# Sequence changes in a nanobody against a halobacterial output domain

The starting design is a 115-residue nanobody (VHH) that cannot be placed with confidence on its target, a halobacterial output domain-containing protein from Halogeometricum. All structures and outcomes here are computed rather than measured, with each change judged from the predicted interface.

Target sequence: MVTSANSSSVTADADEAISLAVVEAVSVAADTPVLELPPLYDAIDPDVLDELFAGRQAAERITFRYAGHLVTVHGDRTIEILDVDEAQTCRST

Starting design: QLQLVESGGGLVQAGGSMRLSCAASRNIGNKIVGWHRQAPGKQRELVAKIAIRYPDYADSVKGRFTISRDNTKNTVYLQMNSLKVEDTAVYYCAAGRYPGIYDYWGQGTQVTVSS

Modelled complex:
Amino acid sequence: MVTSANSSSVTADADEAISLAVVEAVSVAADTPVLELPPLYDAIDPDVLDELFAGRQAAERITFRYAGHLVTVHGDRTIEILDVDEAQTCRST
Amino acid sequence: QLQLVESGGGLVQAGGSMRLSCAASRNIGNKIVGWHRQAPGKQRELVAKIAIRYPDYADSVKGRFTISRDNTKNTVYLQMNSLKVEDTAVYYCAAGRYPGIYDYWGQGTQVTVSS
């Protein structure tokens, strides 16, 4: 039986920076200390990310890759972290 | 322009407790914050850091020290329990925008643990 527990989510409070919440959520999902993660700015500008979600707006979301994961930030400040399938099977017939 | 000012250091007996505070002159809600220390003749070392809610600690202090932050007061705390003589050091508050990069440092506060 394959479980579907490969995702995690957290909602950032209004006084919490989205960029920091993303880094922390990926740290937990990857079981990797924050200090050992690559810089977020290699994947997305953290200040722009923070500004885009400073006010709650319906229907906004952004998906990007960071530290081997797909990160989706929703307009309600919910952050979803999904494992990236790095093992793409290319079996031509 | 961001200034960090530590307070709460001093002399304490081994086995005792002490709480350090670090007051920030501006909002630090978008910064990773931490405490470092430097004992005489040793390199400065990270003691504890926190981004939002999950702190990381040096192995030497796990279970004894607790970092926390109060963004409404722009203040970072370090609660130190079960203090040992080897915890004697100058303790520095630090803050930075990115993991492992601390752009802002306080002047330090001395903690002396006597046996």
């Amino acid at each position: 039986m394959v479980t579907s527990a490969n995702s995690s989510s957290v909602t950032a409070d209004a006084d919490e920076a989205i960029s920091l919440a993303v880094v922390e959520a990926v740290s937990v999902a990857a079981d990797t200390p924050v200090l050992e993660l690559p810089p977020l700015y290699d994947a997305i500008d953290p200040d722009v990310l923070d500004e885009l979600f400073a006010g709650r707006q319906a229907a906004e979301r952004i998906t990007f890759r960071y530290a081997g994961h797909l990160v989706t930030v929703h307009g309600d400040r919910t952050i979803e972290i999904l494992d990236v399938d790095e093992a793409q099977t290319c079996r031509s017939t | 322009q961001l200034q960090l000012v530590e307070s709460g250091g001093g002399l304490v007996q081994a086995g005792g407790s002490m709480r350090l505070s670090c007051a920030a002159s501006r909002n630090i809600g978008n910064k990773i914050v931490g405490w470092h220390r430097q004992a005489p003749g040793k390199q400065r070392e990270l003691v504890a850091k926190i981004a939002i809610r999950y702190p990381d600690y040096a192995d030497s202090v796990k279970g004894r020290f607790t970092i926390s932050r109060d963004n409404t007061k722009n203040t970072v705390y370090l609660q130190m329990n079960s203090l040992k003589v080897e915890d004697t050091a100058v303790y520095y508050c630090a803050a930075g925008r990115y993991p492992g990069i601390y752009d802002y440092w306080g002047q330090g506060t001395q903690v002396t643990v006597s046996s």

Residues are numbered sequentially along each chain, without an antibody numbering scheme. Every change is in the binder, and each mutant is built on and compared with the reference, the best design so far.

Mutant 1. Ile52 lies in CDR2, its contacts unknown while the pose is uncertain. What follows from changing Ile52 to Val? Prediction: The mutant ranks higher and becomes the reference. Val52 rests against the target's Glu16, Leu20 and Glu24, and its backbone hydrogen-bonds to Glu24. The smaller branched side chain probably lets CDR2 settle against the target helix.

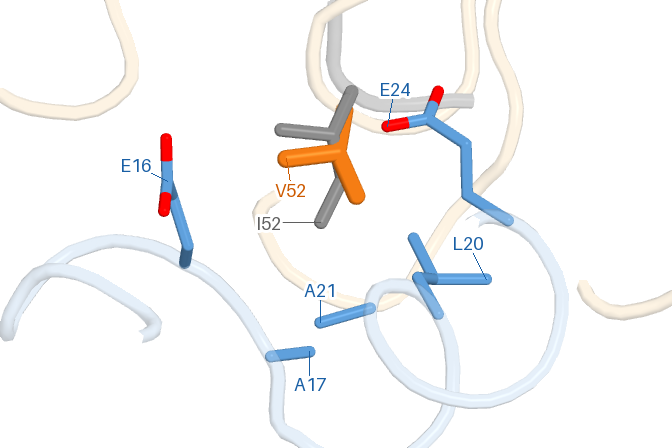
Ile52 to Val, with the old side chain gray, the new one orange, and target residues including Glu16, Leu20 and Glu24 blue. These views use one predicted model apiece and draw its polar contacts as dashes; the discussion ignores those that don't recur across predictions.

Mutant 2. Gly29 in CDR1 only grazes the target's Ala17 and Leu20. How does Gly29 to Arg fare? Prediction: It brings a large predicted gain and is carried forward. Arg29 lies against target Asp15. A long, positive side chain may suit this acidic loop, reaching a surface that glycine cannot.

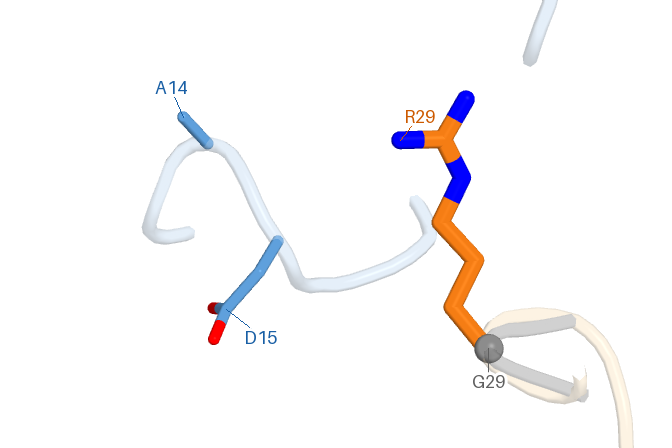
Gly29 to Arg beside target Ala14 and Asp15.

Mutant 3. Pro99 in CDR3 sits against the target's Val34 and Leu35. What does Pro99 to Trp do? Prediction: The mutant underperforms in silico, so proline stays. Trp99 meets target Tyr41 instead, while binder Lys49 gains contact with target Leu35, and binder Tyr98 with target Pro46. However, binder Arg97 loses its hydrogen bond to target Ser19 and salt bridge with Asp50, suggesting that CDR3 shifts without proline.

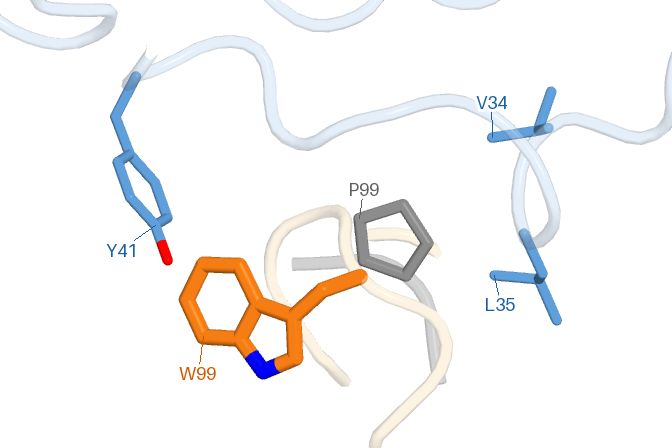
Pro99 to Trp with target Val34, Leu35 and Tyr41.

Mutant 4. Asn30 in CDR1 brushes the target's Ala17, Leu20, Asp47 and Asp50. Where does Asn30 to Phe rank? Prediction: Far lower, and the reference stands. No reliable pose remains, so contacts cannot explain the result. Possibly a bulky, nonpolar ring fits poorly in this partly acidic spot.

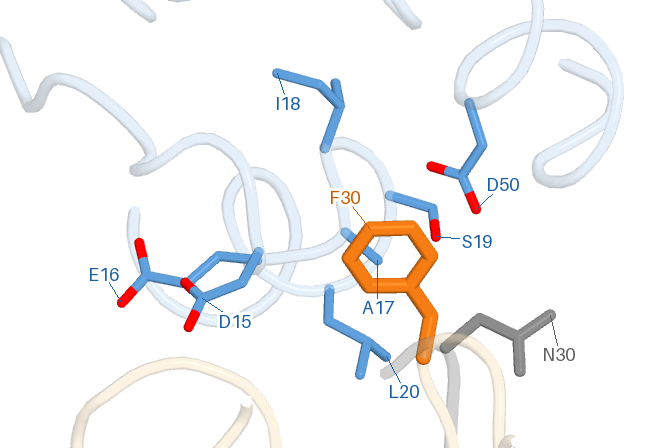
Asn30 to Phe, laid onto the earlier design's pose, near target Ala17, Leu20 and Asp50.

Mutant 5. Lys49 in CDR2 has no consistent contact with the target. What comes of Lys49 to Tyr? Prediction: The change is predicted to stabilize the complex and joins the reference. Tyr49 leans on the target's Val34 and Leu35 and hydrogen-bonds to the Val34 backbone. An aromatic ring likely covers this hydrophobic patch better than a flexible, charged chain.

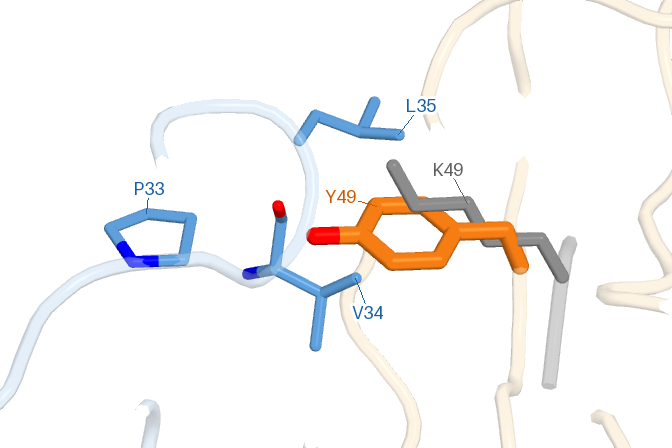
Lys49 to Tyr beside target Pro33, Val34 and Leu35.

Mutant 6. Tyr98 in CDR3 lies against target Tyr41. What happens when Tyr98 to Phe removes its hydroxyl? Prediction: The ranking is essentially unchanged, and tyrosine is retained. Phe98 keeps the same partner, so the ring appears sufficient for this contact.

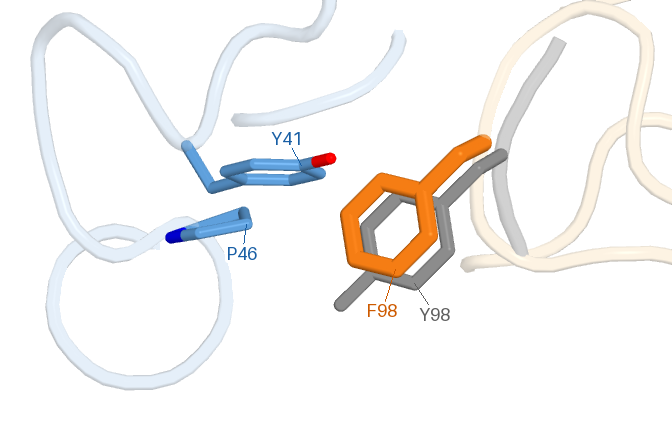
Tyr98 to Phe with target Tyr41 and Pro46.

Mutant 7. Val52 now nestles among the target's Glu16, Leu20, Ala21 and Glu24, with its backbone bonded to Glu24. How does Val52 to Leu compare? Prediction: It ranks lower, and valine stays. Leu52 keeps the backbone hydrogen bond but loses target Leu20, and the binder's framework residue Asn71 loses its hydrogen bond to the target's Asp15 backbone. The longer side chain may crowd the site and displace the binder.

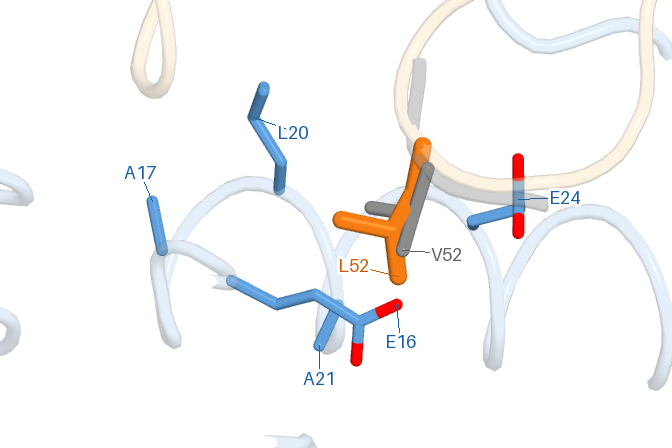
Val52 to Leu among target Glu16, Leu20, Ala21 and Glu24.

Mutant 8. Ala51 in CDR2 scarcely reaches the target's Leu20 and Glu24. What is the effect of Ala51 to Leu? Prediction: This mutant outperforms the reference in silico and replaces it. Leu51 contacts the target's Val23, Glu24 and Val34, probably filling space that alanine leaves open. That seems to outweigh the packing lost between binder Tyr49 and target Val34, and between binder Pro99 and target Leu35.

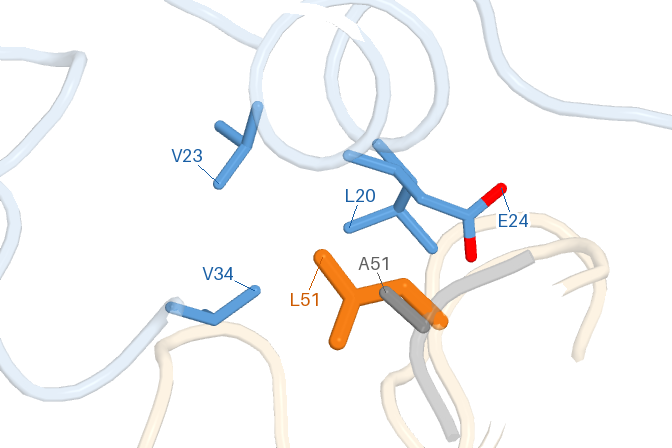
Ala51 to Leu with target Leu20, Val23, Glu24 and Val34.

Mutant 9. Ile32 in CDR1 presses against target Leu20. How does its isomer do, in Ile32 to Leu? Prediction: The predicted loss is large, and isoleucine remains. Leu32 makes only glancing contact with that target leucine. Since size and hydrophobicity are nearly the same, the position of the branch probably decides the fit.

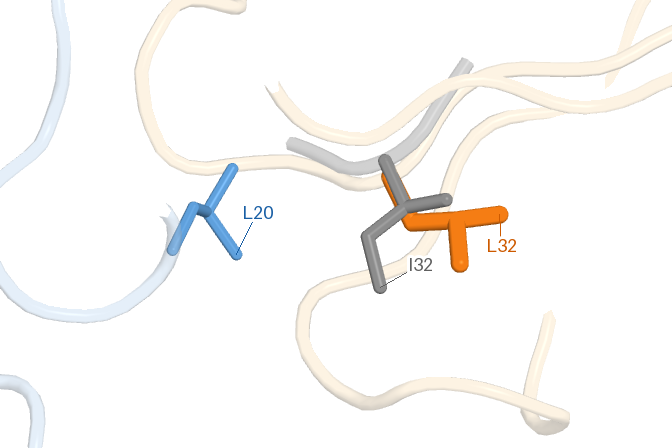
Ile32 to Leu beside target Leu20.

Mutant 10. In the current reference, Tyr49 rests on target Leu35. What does Tyr49 to Phe bring? Prediction: The two rank about level, so tyrosine stays. Phe49 contacts the target's Val34 and Leu35. This suggests that the ring does the useful work here and the hydroxyl adds little.

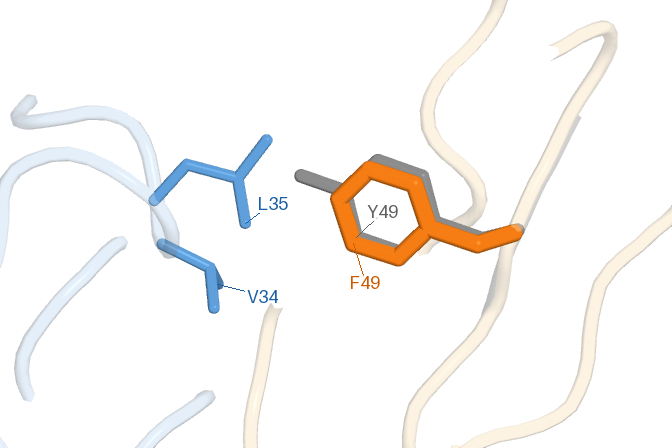
Tyr49 to Phe with target Val34 and Leu35.

Mutant 11. Starting again from Tyr49 against target Leu35, what about Tyr49 to Val? Prediction: The change is predicted to destabilize the complex and is set aside. Val49 has no lasting contact with the target. Hydrophobic character alone seems insufficient, as valine lacks the reach of either aromatic ring.

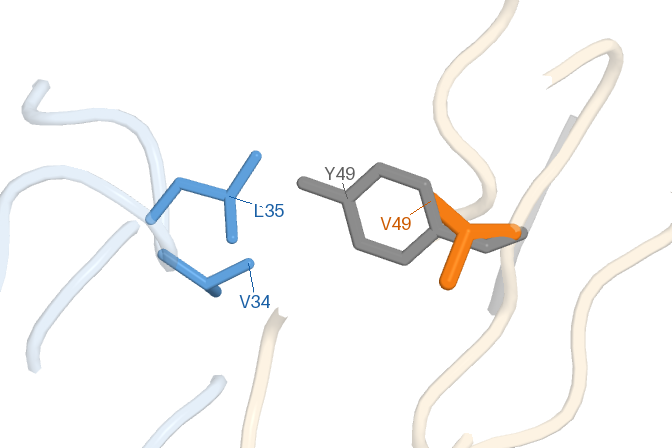
Tyr49 to Val with target Val34 and Leu35.

Mutant 12. Asn30 still only skims the target's Ala17, Leu20, Asp47 and Asp50. What if Asn30 to Gly removes the side chain? Prediction: The mutant ranks far lower and is dropped. Gly30 grazes just Ala17 and Leu20 on the target, and binder Arg97 loses its links to target Ser19 and Asp50. Asparagine may help position that arginine, or glycine may leave CDR1 too flexible.

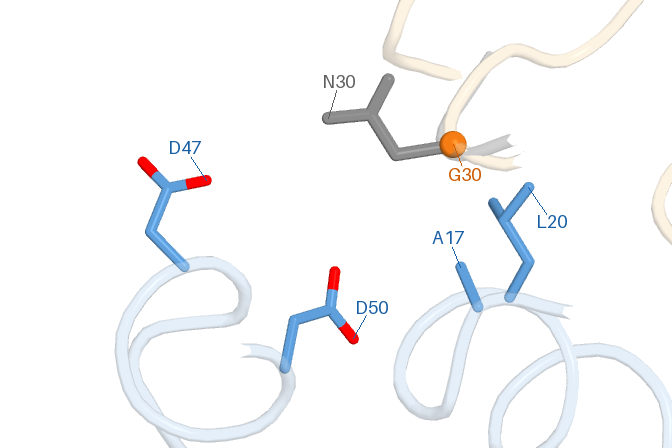
Asn30 to Gly near target Ala17, Leu20, Asp47 and Asp50.

Mutant 13. Tyr54 in CDR2 lies on the target's Glu24 and Val28, and its backbone hydrogen-bonds to Glu24. Where does Tyr54 to Ile land? Prediction: There is no clear gain or loss, and the reference holds. Ile54 keeps its interactions with target Glu24 but gives up Val28, which therefore seems a minor contact.

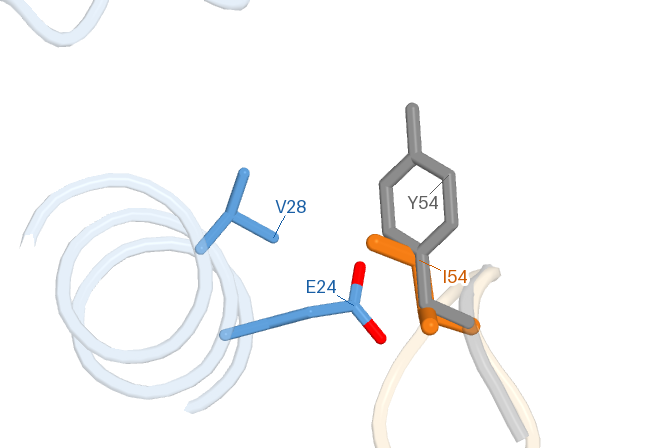
Tyr54 to Ile beside target Glu24 and Val28.

Mutant 14. Asn30 offers a short amide in light contact with the target's Ala17, Leu20, Asp47 and Asp50. How does Asn30 to Gln, one methylene longer, perform? Prediction: It underperforms by a wide margin in silico, so asparagine stays. Gln30 lies along the target's Asp15, Glu16 and Ala17 and hydrogen-bonds to the Asp15 backbone. Binder Arg29 gains a salt bridge with target Asp15, and binder Leu51 reaches target Leu20. Yet binder Asn71 loses its hold on that aspartate, and binder Tyr98 trades target Tyr41 for Pro46. The longer amide may displace a better arrangement, despite the new contacts.

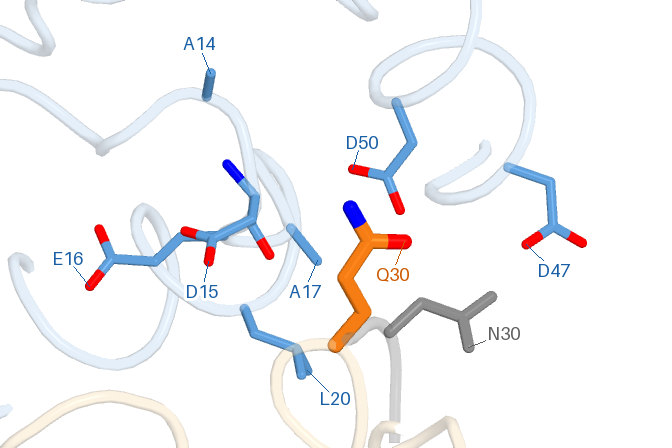
Asn30 to Gln near target Asp15, Glu16, Ala17 and Leu20.

Mutant 15. Pro99 now touches target Val34. What results from Pro99 to Arg? Prediction: A predicted loss leaves the reference in place. Arg99 contacts the target's Val34 and Leu35 and hydrogen-bonds to the backbones of Leu35 and Leu37, while binder Leu51 picks up target Leu20. These contacts do not explain the loss. As with tryptophan, the cost may lie in giving up proline's restraint on the loop.

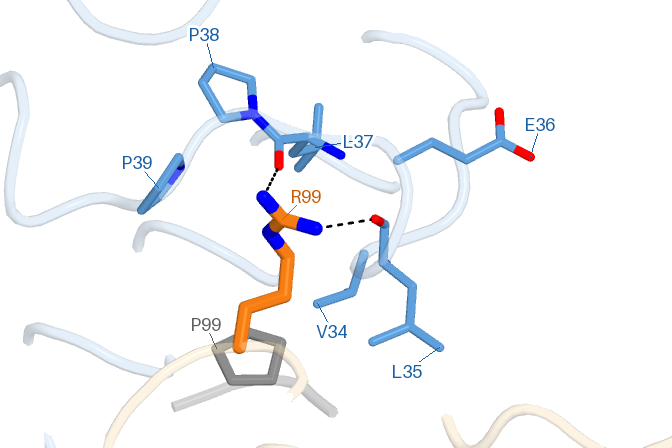
Pro99 to Arg beside target Val34, Leu35 and Leu37.

Mutant 16. Arg97 in CDR3 hydrogen-bonds to the target's Ser19 and forms salt bridges with its Asp47 and Asp50. What does Arg97 to Met do? Prediction: It is predicted to destabilize the complex greatly and is not kept. Met97 hardly reaches target Asp47. Binder Leu51 and Pro99 gain contact with target Leu20 and Leu35, respectively, but this apparently cannot replace a positive charge facing the aspartates.

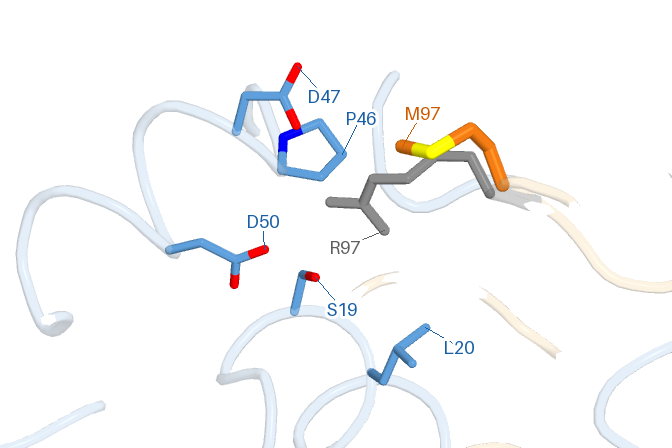
Arg97 to Met with target Ser19, Asp47 and Asp50.

Mutant 17. Arg53 in CDR2 forms salt bridges with the target's Asp13 and Glu16 and hydrogen-bonds to the Thr11 backbone, while its own backbone bonds to target Glu24. How does Arg53 to Ile rank? Prediction: It falls far below the reference, which keeps arginine. Ile53 retains only the bond to target Glu24, and binder Asn71 no longer packs against target Asp15. A short, nonpolar side chain presumably leaves the acidic loop without an important partner.

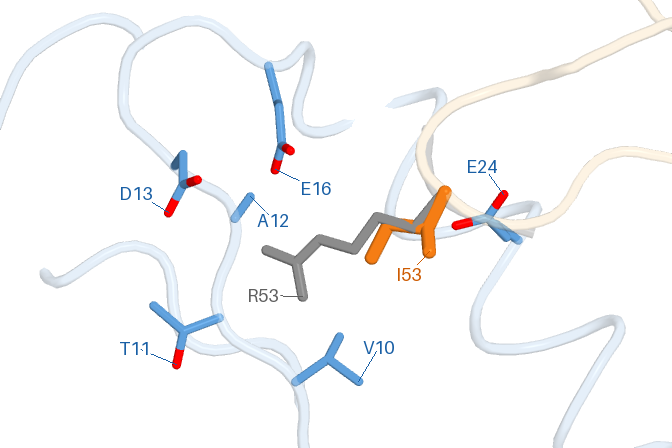
Arg53 to Ile with target Thr11, Asp13, Glu16 and Glu24.

Mutant 18. Val52 still contacts the target's Glu16, Leu20, Ala21 and Glu24, but now has binder Leu51 beside it. What does Val52 to Leu give in this setting? Prediction: The predicted loss is large, and valine remains. Leu52 keeps its backbone bond to target Glu24 but stops packing against it. In CDR1, Arg29 gains a salt bridge with target Asp15, and Asn30 engages the target's Asp15 backbone and Glu16. However, binder Ile32 leaves target Leu20, and binder Arg53 and Asn71 lose their hydrogen bonds to the target backbone. Leucine at binder position 51 may leave even less room for extra bulk next door.

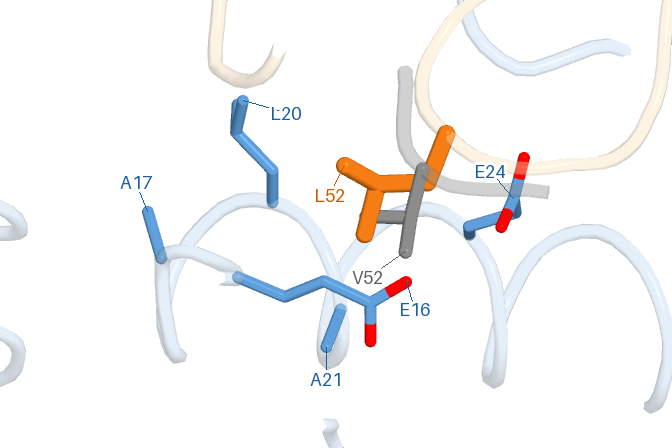
Val52 to Leu among target Glu16, Ala17, Leu20, Ala21 and Glu24.

The best design overall is mutant 8, which combines Ile52 to Val, Gly29 to Arg, Lys49 to Tyr and Ala51 to Leu. It ranks far higher than the start, and its interface is predicted with confidence.

Final design: QLQLVESGGGLVQAGGSMRLSCAASRNIRNKIVGWHRQAPGKQRELVAYILVRYPDYADSVKGRFTISRDNTKNTVYLQMNSLKVEDTAVYYCAAGRYPGIYDYWGQGTQVTVSS

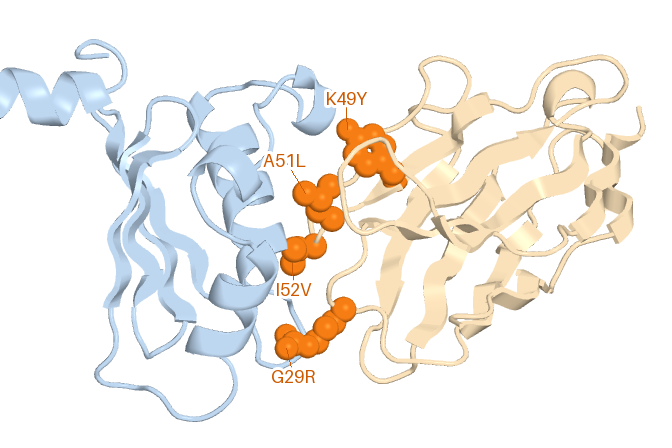
The whole final complex, with the target pale blue, the binder pale orange and the side chains that differ from the start as orange spheres.

What, then, does this target want from a binder? The predictions favor arginines facing its acidic patches: binder Arg53 at target Asp13 and Glu16, and binder Arg97 at target Asp47 and Asp50. Binder Arg29 joins framework Asn71 and Thr72 against target Asp15 and bonds to the target's Glu16 backbone, although it lies near the like charge of target Arg77.

Around the target helix bearing Leu20 and Glu24, they favor closely fitted aliphatic side chains, namely binder Ile32, Leu51 and Val52, with the backbone of binder residues 52 to 54 hydrogen-bonded to target Glu24. The target's Val34 and Leu35 are best met by an aromatic ring at binder position 49 and proline at 99. Binder position 98 tolerates phenylalanine, and 54 tolerates isoleucine.

The predictions disfavor leucine at binder positions 32 and 52, valine or lysine at 49, and nonpolar replacements for Arg53 or Arg97. They also favor leaving binder Asn30 alone: its contacts are faint, yet every replacement tried ranks far lower.